# Mutations in a minibinder against a Lachnospiraceae peptidoglycan endopeptidase

Target, a peptidoglycan endopeptidase from Lachnospiraceae: MHSHGKRKQQPLQKLRQQKQPPGKQRIQSQLPAGQAVVDFACQFIGNPYVWGGTSLTNGADCSGFVQAVYANFGISMPRTSSQMRSAGVEVSFEQAIPGDVFCYEGHVGIYIGDGQIVNAIDETHGIGISSATYTNIITIRRLV

Starting design, a 70-residue minibinder: QAALDASSPEGQRVRRMQAKQVFYDRLVERSGLPFEEVQARMREYSAVIDANPDAVDAVDAEVDRIIAAQ

This is the structural model for those sequences.
């Protein structure tokens, strides 16, 4: 049991090894809930889109944005949108919560609730908000 | 799902982005070009797609043309 932290923490939580008060909680709250991922991701709304980019400030593409957001929380995601379709565990749309990664043909975004995603949209719009159902959803992945 | 009408402006924007992603992926997978050259080709292709809706149907031909020129 060298990866401690309660709800089977992701590698970042393991690396940051949480410290629990005695008799209270067994995981350090170092790895954020899905809402913390969303709050972080939304700080970059308005920033540029760049094909091949992984910079939250200087330009990212759709999967580079998701990868960089989750890297901030110590979770390594694969580089491309198609590879992300097998990351984490699959959940249904009815069970989707903020932080879940929505995968589409040629795109990915981070669910923020209320049928919306934050995502790197295109070179005209940059990082912004789109409908989670703007096109067919292939799979929804839970990382946290 | 797939609520967008494919002939609508929003549906056409979605199809253009999907075509750009296909172009990028196939170019990276098949070309062996350096990253900077892939970027330059992507910018050029994006401009073509944005200006010419019919170009979405020619993605494979454009990738093949670039590969054949290697």
């Amino acid at each position: 049991m060298h990866s401690h932290g309660k709800r089977k923490q992701q590698p970042l939580q393991k690396l940051r090894q949480q410290k629990q008060p005695p008799g209270k909680q067994r995981i350090q709250s170092q790895l954020p809930a899905g809402q913390a991922v969303v709050d972080f991701a939304c700080q970059f709304i308005g920033n540029p889109y760049v094909w091949g980019g992984t910079s939250l400030t200087n330009g990212a593409d759709c999967s580079g944005f998701v990868q960089a957001v989750y890297a901030n929380f110590g979770i390594s995601m694969p580089r491309t949108s198609s590879q992300m379709r097998s990351a984490g565990v699959e959940v249904s749309f009815e069970q989707a919560i903020p932080g879940d990664v929505f995968c589409y043909e040629g795109h990915v975004g981070i669910y923020i609730g209320d049928g919306q995603i934050v995502n790197a949209i295109d070179e005209t719009h940059g990082i912004g908000i789109s409908s989670a159902t703007y096109t067919n959803i292939i799979t929804i992945r839970r990382l946290v | 799902q797939a609520a967008l009408d494919a002939s609508s402006p929003e549906g056409q924007r979605v199809r253009r982005m999907q075509a750009k992603q296909v172009f990028y992926d196939r170019l990276v997978e098949r070309s062996g070009l350096p990253f900077e050259e892939v970027q330059a080709r992507m910018r050029e292709y994006s401009a073509v797609i944005d200006a010419n809706p019919d170009a979405v149907d020619a993605v494979d031909a454009e990738v093949d043309r670039i590969i054949a020129a290697q």

The target site consisted mostly of loops, including Y49 to G53, R79 and T80, E105 and G106, I121 to E123, and T133 to I137. Helical residues C62, S63 and S81 to Q83 and the strand residue H107 also contributed. All structures and binding effects described here were computed, and none was measured. Each variant was made from the best design so far and compared with it, and every mutation was in the binder.

## The W51 and G52 loop

The first variant carried F35->L in helix 2. The starting design had no reliable pose, so the contacts of F35 were unknown. The prediction was that this mutation would improve binding, and it was kept. L35 only grazed target G52, too little contact to explain the gain.

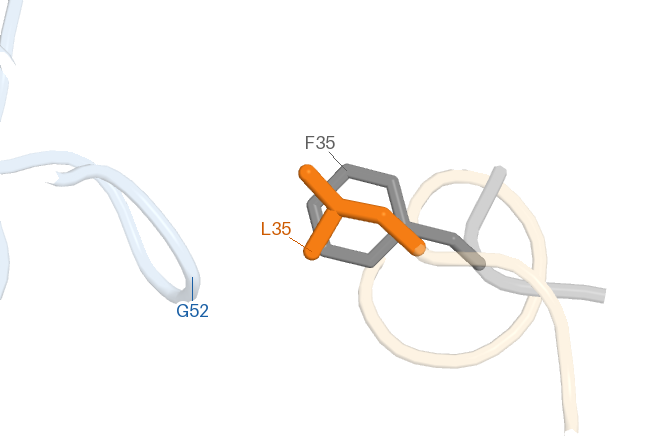
F35->L is shown near target G52, with the old side chain gray, the new one orange and target residues blue. The close-ups each come from a single predicted structure, whose polar contacts are dashed; the text counts only contacts that most of the models share.

Y24->F + A47->G changed a helix 1 tyrosine lying against target W51 and G52, and a helix 2 alanine with no stable contact. On the computed evidence, this was a large gain for binding, and both mutations were carried forward. F24 also reached target R79, and binder D25 gained a hydrogen bond to the backbone of target S81, while G47 made no lasting contact. Losing the hydroxyl may have let the ring settle better, although neither mutation was tested alone.

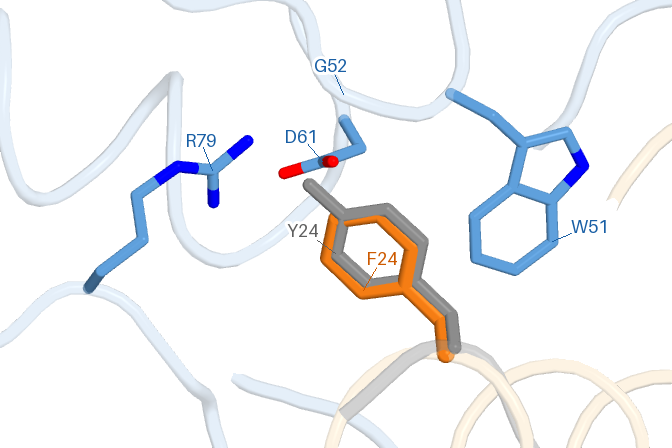
Y24->F is shown with target W51, G52, D61 and R79.

## The polar patch at T80 and the middle of helix 1

D25->S + M42->L replaced a helix 1 aspartate that touched target T80 and hydrogen-bonded to S81 and S82, and a helix 2 methionine resting on target W51. Scoring suggested poorer binding, and the pair was dropped. L42 still met W51, but S25 only brushed T80 and S81. Serine was probably too short to preserve the hydrogen bonds, and new ones from binder Q18 and Q21 to target T135 and H107 did not compensate.

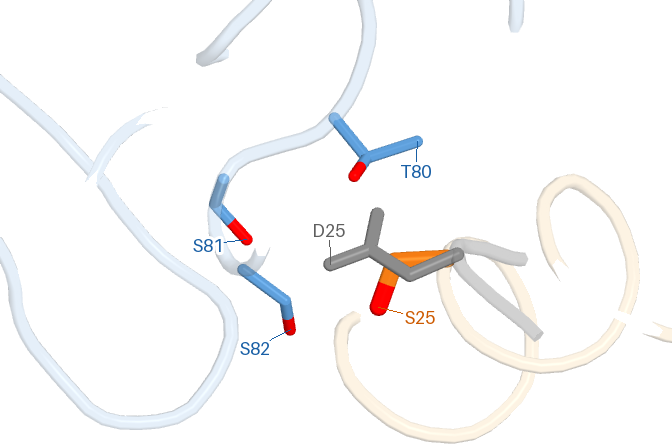
D25->S is shown with target T80, S81 and S82.

M17->A + E29->G shortened two helix 1 residues. M17 had contacted target W51 and D122, while E29 had hydrogen-bonded to target T80 and touched Q83. Predicted binding dropped sharply, and the variant was rejected. No reliable pose remained, perhaps because both contact points were removed together and glycine tends to destabilize helices.

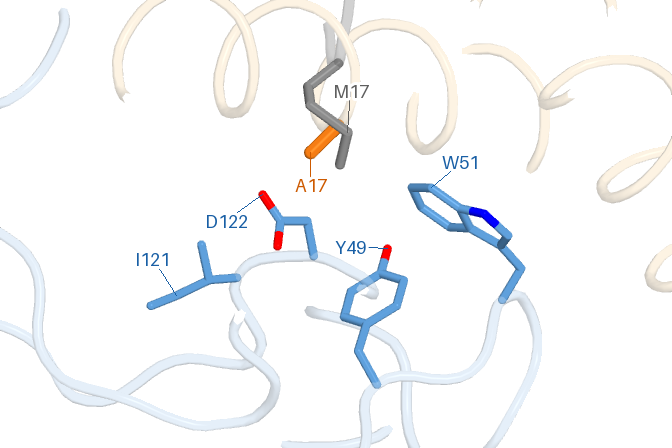
M17->A is shown with target Y49, W51, I121 and D122.

In L4->I + Q21->D, the loop leucine had no persistent contact, and the helix 1 glutamine lay against target W51, C62 and G106. These mutations would probably leave binding about the same, and were not adopted. I4 reached target Y134, and D21 kept G106 while hydrogen-bonding to target H107. The new contacts may have offset those lost.

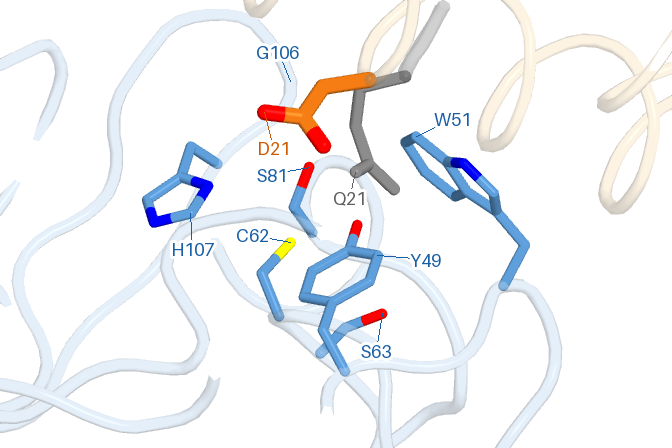
Q21->D is shown with target Y49, W51, C62, S63, S81, G106 and H107.

## The residues surrounding W51

M17->R + L35->A altered the methionine beside target W51 and D122 and the leucine against target G52. The models counted this as a large loss for binding, and it was discarded. R17 instead met target H107 and hydrogen-bonded to Y134 and the I121 backbone, while A35 touched target R79. Binder D25 lost a hydrogen bond to target S82. A charged side chain may have been unsuited to covering the tryptophan, though the alanine could also have contributed.

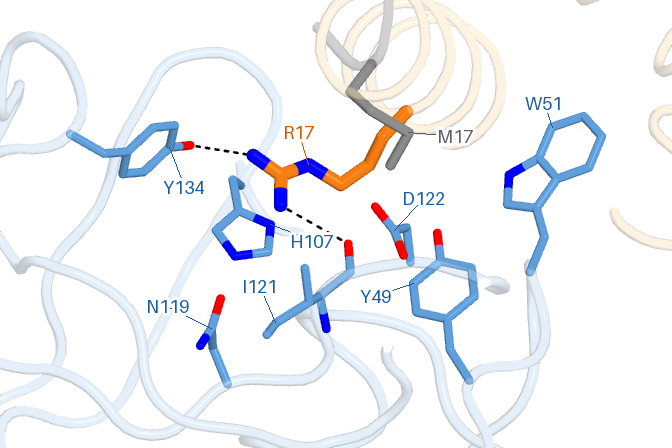
M17->R is shown with target Y49, W51, H107, N119, I121, D122 and Y134.

Q39->G + M42->I changed two helix 2 residues, one hydrogen-bonded to the backbone of target W51 and the other in nonpolar contact with that residue. Scoring suggested essentially unchanged binding, so neither was retained. G39 had no stable contact, whereas I42 stayed on W51. A new salt bridge between binder K20 and target E123 may have helped balance the lost bond.

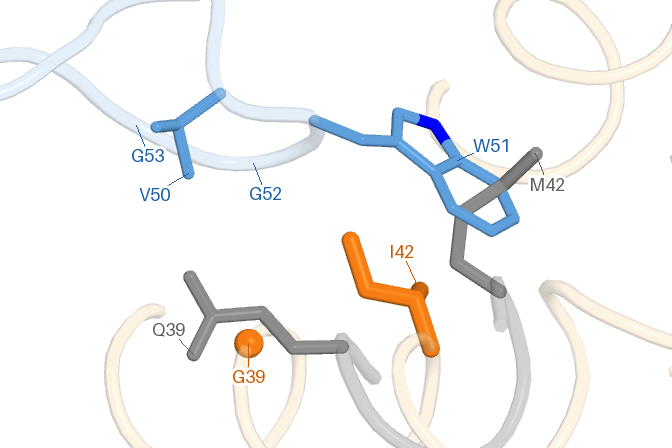
Q39->G + M42->I is shown with target V50, W51, G52 and G53.

F23->I + Q39->R replaced a helix 1 phenylalanine without a lasting target contact, and the glutamine bonded to the backbone of target W51. Predicted binding rose, and this variant became the best design so far. I23 also lacked a lasting contact, but R39 lay along target G52 and hydrogen-bonded to its backbone, plausibly helped by arginine's reach. Binder S46 gained a hydrogen bond to target E123, although binder D50 came near that like charge. The contributions of the two mutations were not separated.

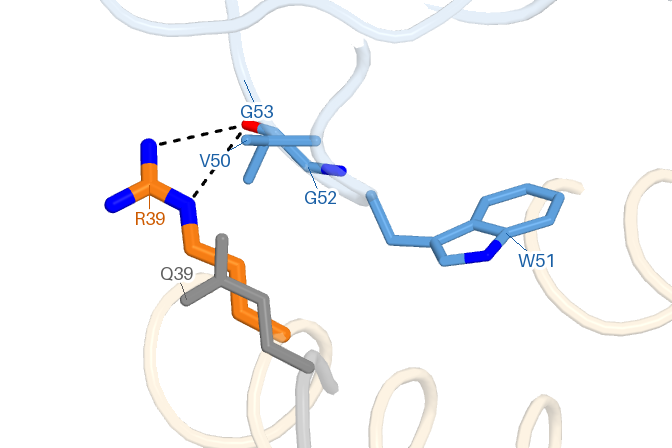
Q39->R is shown with target V50, W51, G52 and G53.

K20->Y + F24->E changed a helix 1 lysine resting on target W51 and the ring that now contacted target W51, G52, D61 and R79. Binding would probably be severely compromised, and the pair was rejected. The variant had no dependable pose. Glutamate may have placed a charge where a nonpolar ring fitted, close to acidic D61, and tyrosine may have crowded W51.

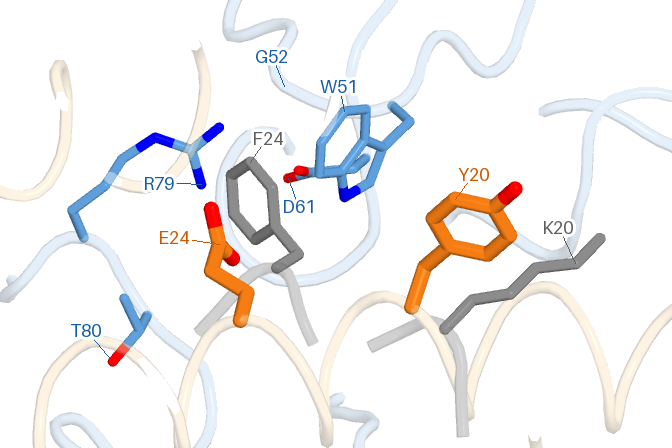
K20->Y + F24->E is shown with target W51, G52, D61, R79 and T80.

## T80 to Q83 and the neighboring loops

E29->Q + M42->L altered the glutamate contacting target T80 and Q83 and the methionine on target W51. This was a predicted loss for binding and was not kept. Q29 hydrogen-bonded to target S82 instead of T80. L42 remained on W51, but binder M17, Q21 and F24 lost their contact with it, a rearrangement that new salt bridges to target E123 apparently did not offset.

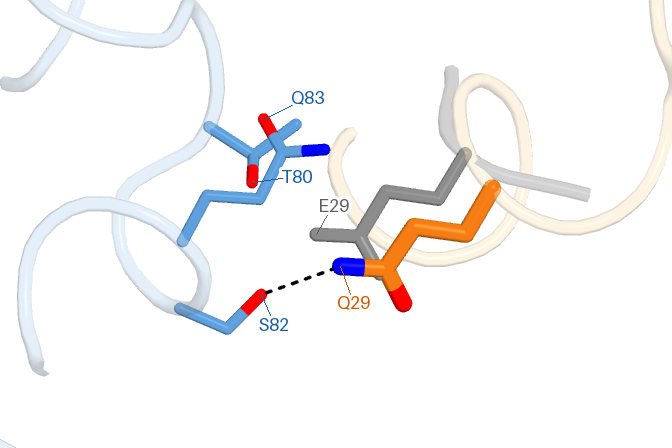
E29->Q is shown with target T80, S82 and Q83.

D25->Y, made alone, replaced the aspartate hydrogen-bonded to target S81 and S82. Scoring suggested much poorer binding, and the aspartate was retained. Y25 lay against target T80 and S81 without those bonds. Binder F24 lost target D61 and R79, and binder V28 lost T80. A small carboxylate probably suited the serine hydroxyls and backbone in a way the bulky ring could not.

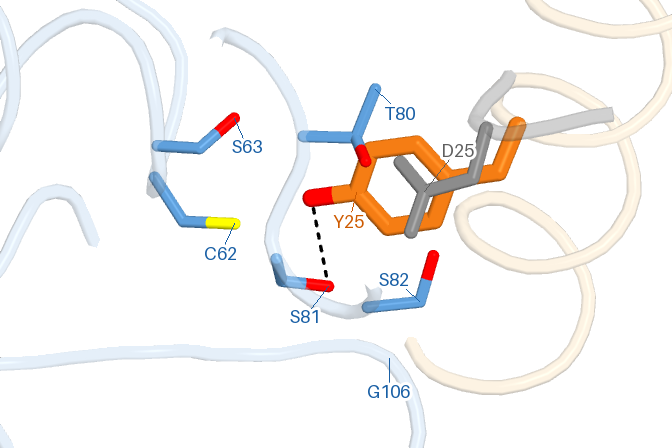
D25->Y is shown with target C62, S63, T80, S81, S82 and G106.

V22->K + M42->N changed a helix 1 valine that grazed target E105 and the methionine on target W51. Computed binding fell steeply, and the variant was discarded. K22 formed a salt bridge with E105 and N42 still touched W51, but binder M17 and Q21 lost the tryptophan. Polar asparagine may have been a poor partner for its ring, although the lysine could have shared the blame.

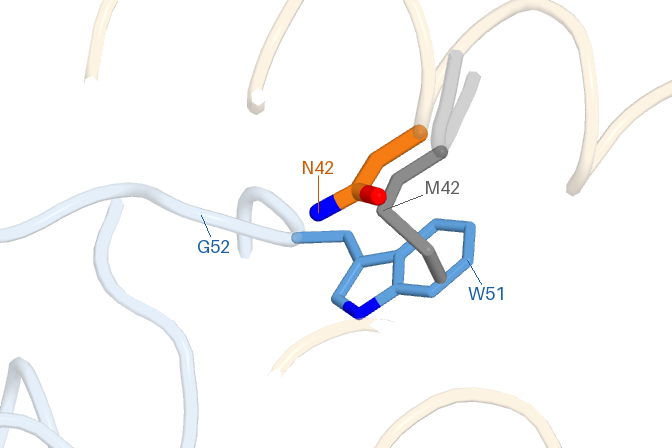
M42->N is shown with target W51 and G52.

E29->T + R39->L replaced the side chains hydrogen-bonded to target T80 and the G52 backbone, respectively. Binding would probably be greatly weakened, so neither was adopted. T29 made no stable contact, L39 touched G52 without bonding to it, and binder F24 lost target G52 and D61. Threonine was probably too short, and leucine had no side-chain hydrogen bond donor.

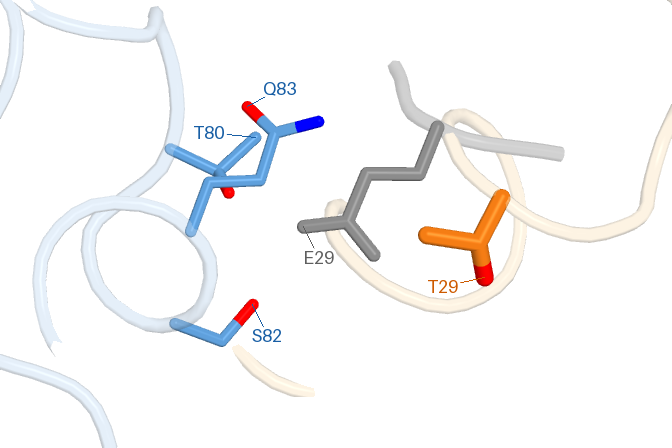
E29->T is shown with target T80, S82 and Q83.

## The Y134, D122 and E105 side

In L4->I + M17->L, the leucine now shared a backbone hydrogen bond with target Y134, and the methionine contacted target Y49, W51 and D122. In the models this made little difference to binding, and it was not carried forward. I4 kept the bond and also leaned on Y134, while L17 kept W51 and D122 but not Y49. Together with the alanine and arginine variants, this suggested that position 17 needed moderate nonpolar bulk.

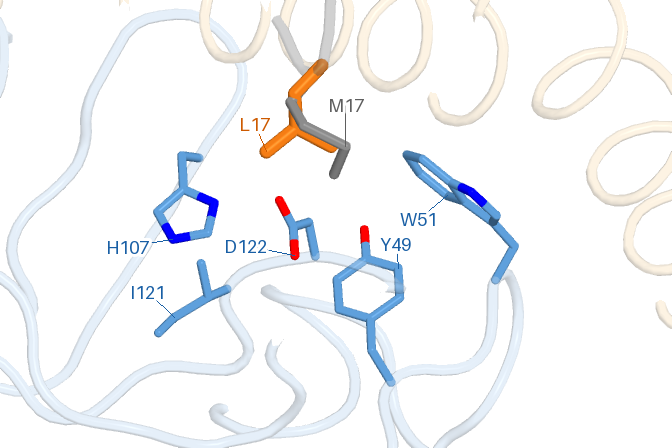
M17->L is shown with target Y49, W51, H107, I121 and D122.

Q18->R + D25->L changed a helix 1 glutamine that brushed target E105, G106 and T135, and the aspartate bonded to target S81 and S82. Scoring suggested far poorer binding, and the pair was rejected. R18 gained a salt bridge to E105 and a hydrogen bond to T135, while L25 touched target T80 and S82 without hydrogen bonding. Binder R13 also lost its salt bridge to target D122. As with serine and tyrosine at position 25, the missing serine bonds were a likely cause.

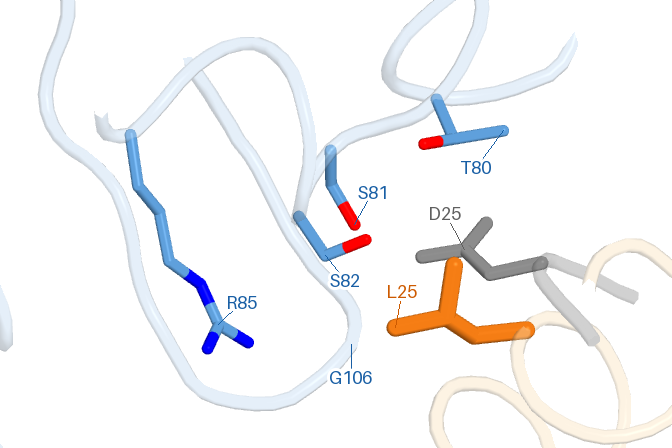
Q18->R + D25->L is represented by position 25, with target T80, S81, S82, R85 and G106.

Q1->R replaced the N-terminal loop residue, which touched target T133. Predicted binding stayed level, and the mutation was not kept. R1 had no persistent contact, suggesting that the original one contributed little.

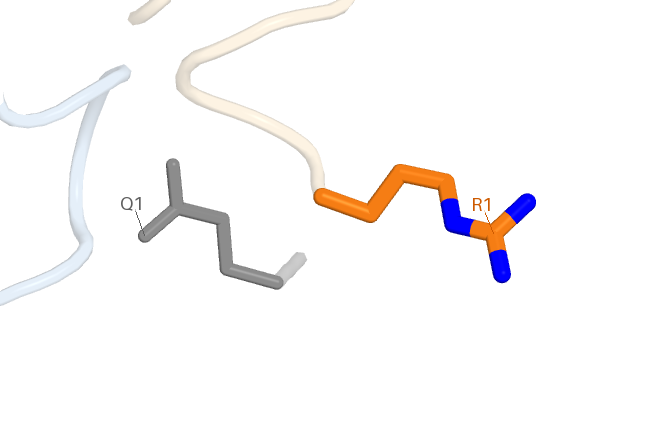
Q1->R is shown with the old binder laid onto the new pose, and no target residue close enough to be drawn.

A2->T + R13->N changed a loop alanine that grazed target T133 and a helix 1 arginine salt-bridged to target D122. Binding would probably be little affected, and the best design so far stood. T2 had no stable contact, and N13 hydrogen-bonded to D122. A neutral donor therefore seemed an adequate substitute for the charge.

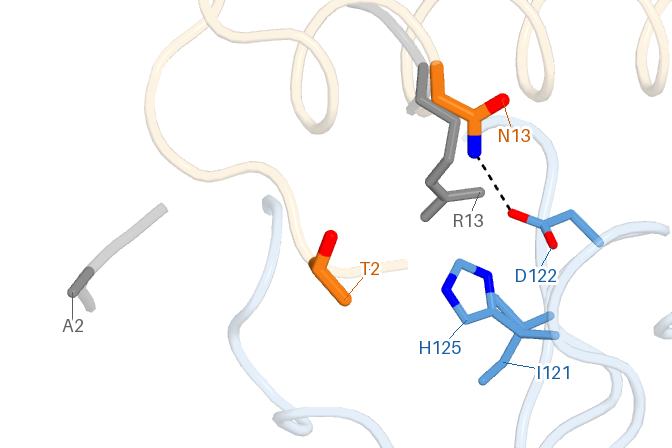
A2->T + R13->N is shown with target I121, D122 and H125.

## The surface between W51 and Q83

R13->K + F24->L altered the arginine paired with target D122 and the ring contacting target W51, G52, D61 and R79. This was a large predicted loss for binding, and it was discarded. No trustworthy pose was obtained. Because position 13 had tolerated asparagine, the loss of the broad, flat ring was the likelier cause.

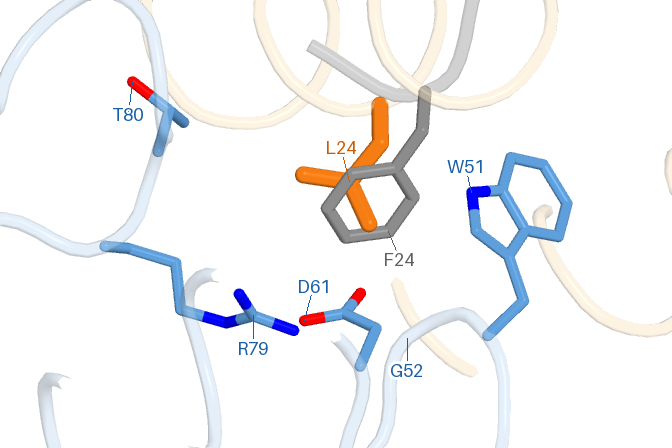
F24->L is shown with target W51, G52, D61, R79 and T80.

E29->Q + L35->F changed the glutamate at target T80 and Q83 and the leucine lightly touching target G52. Scoring suggested poorer binding, and the variant was not adopted. Q29 kept both partners and added a hydrogen bond to target S82. F35 contacted G52 and target R79, while binder R39 lost its bond to the G52 backbone. The larger ring may have disturbed R39, consistent with the earlier preference for leucine, but both variants containing Q29 had also fared worse.

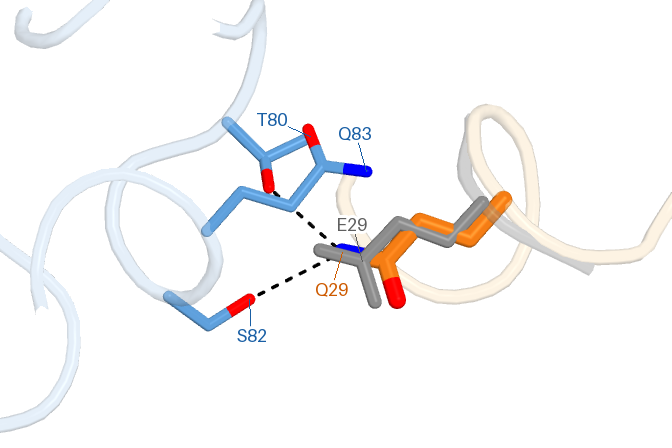
E29->Q is shown with target T80, S82 and Q83.

## What the predictions favored

The best design overall carried F23->I + Y24->F + F35->L + Q39->R + A47->G. It had a confidently modelled interface and was predicted to bind far better than the starting design.

Final design: QAALDASSPEGQRVRRMQAKQVIFDRLVERSGLPLEEVRARMREYSGVIDANPDAVDAVDAEVDRIIAAQ

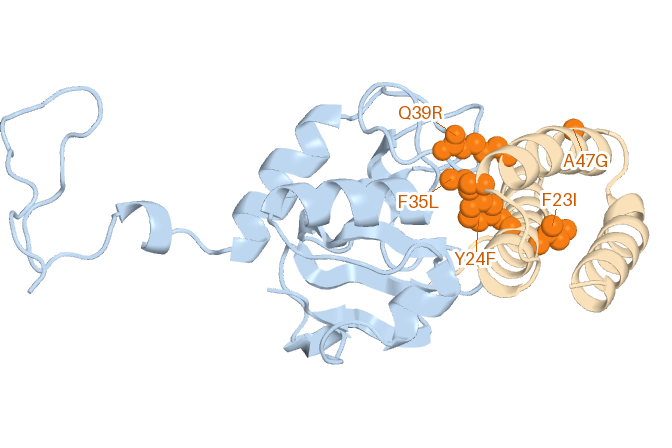
The whole final complex is shown with the target pale blue, the binder pale orange and side chains that differ from the start as orange spheres.

The predictions favored nonpolar cover for target W51 and its neighbors: phenylalanine at binder position 24, methionine or leucine at 17, and methionine or possibly isoleucine at 42. Near target G52, they favored leucine at 35 and arginine at 39 to reach the backbone. Target T80 to Q83 was best served by acidic hydrogen bond acceptors, aspartate at 25 and glutamate at 29. Most of these preferences were inferred from paired mutations, with direct single-mutation support at 25 and 35.

The binder's N-terminus was tolerant, and position 13 accepted either a charged or a neutral partner for target D122. The predictions argued against replacing D25 or F24, shortening E29, or introducing strongly polar side chains at 17 or 42. Added salt bridges to target E105 or E123 did not rescue variants that disturbed the contacts around W51 or the serines.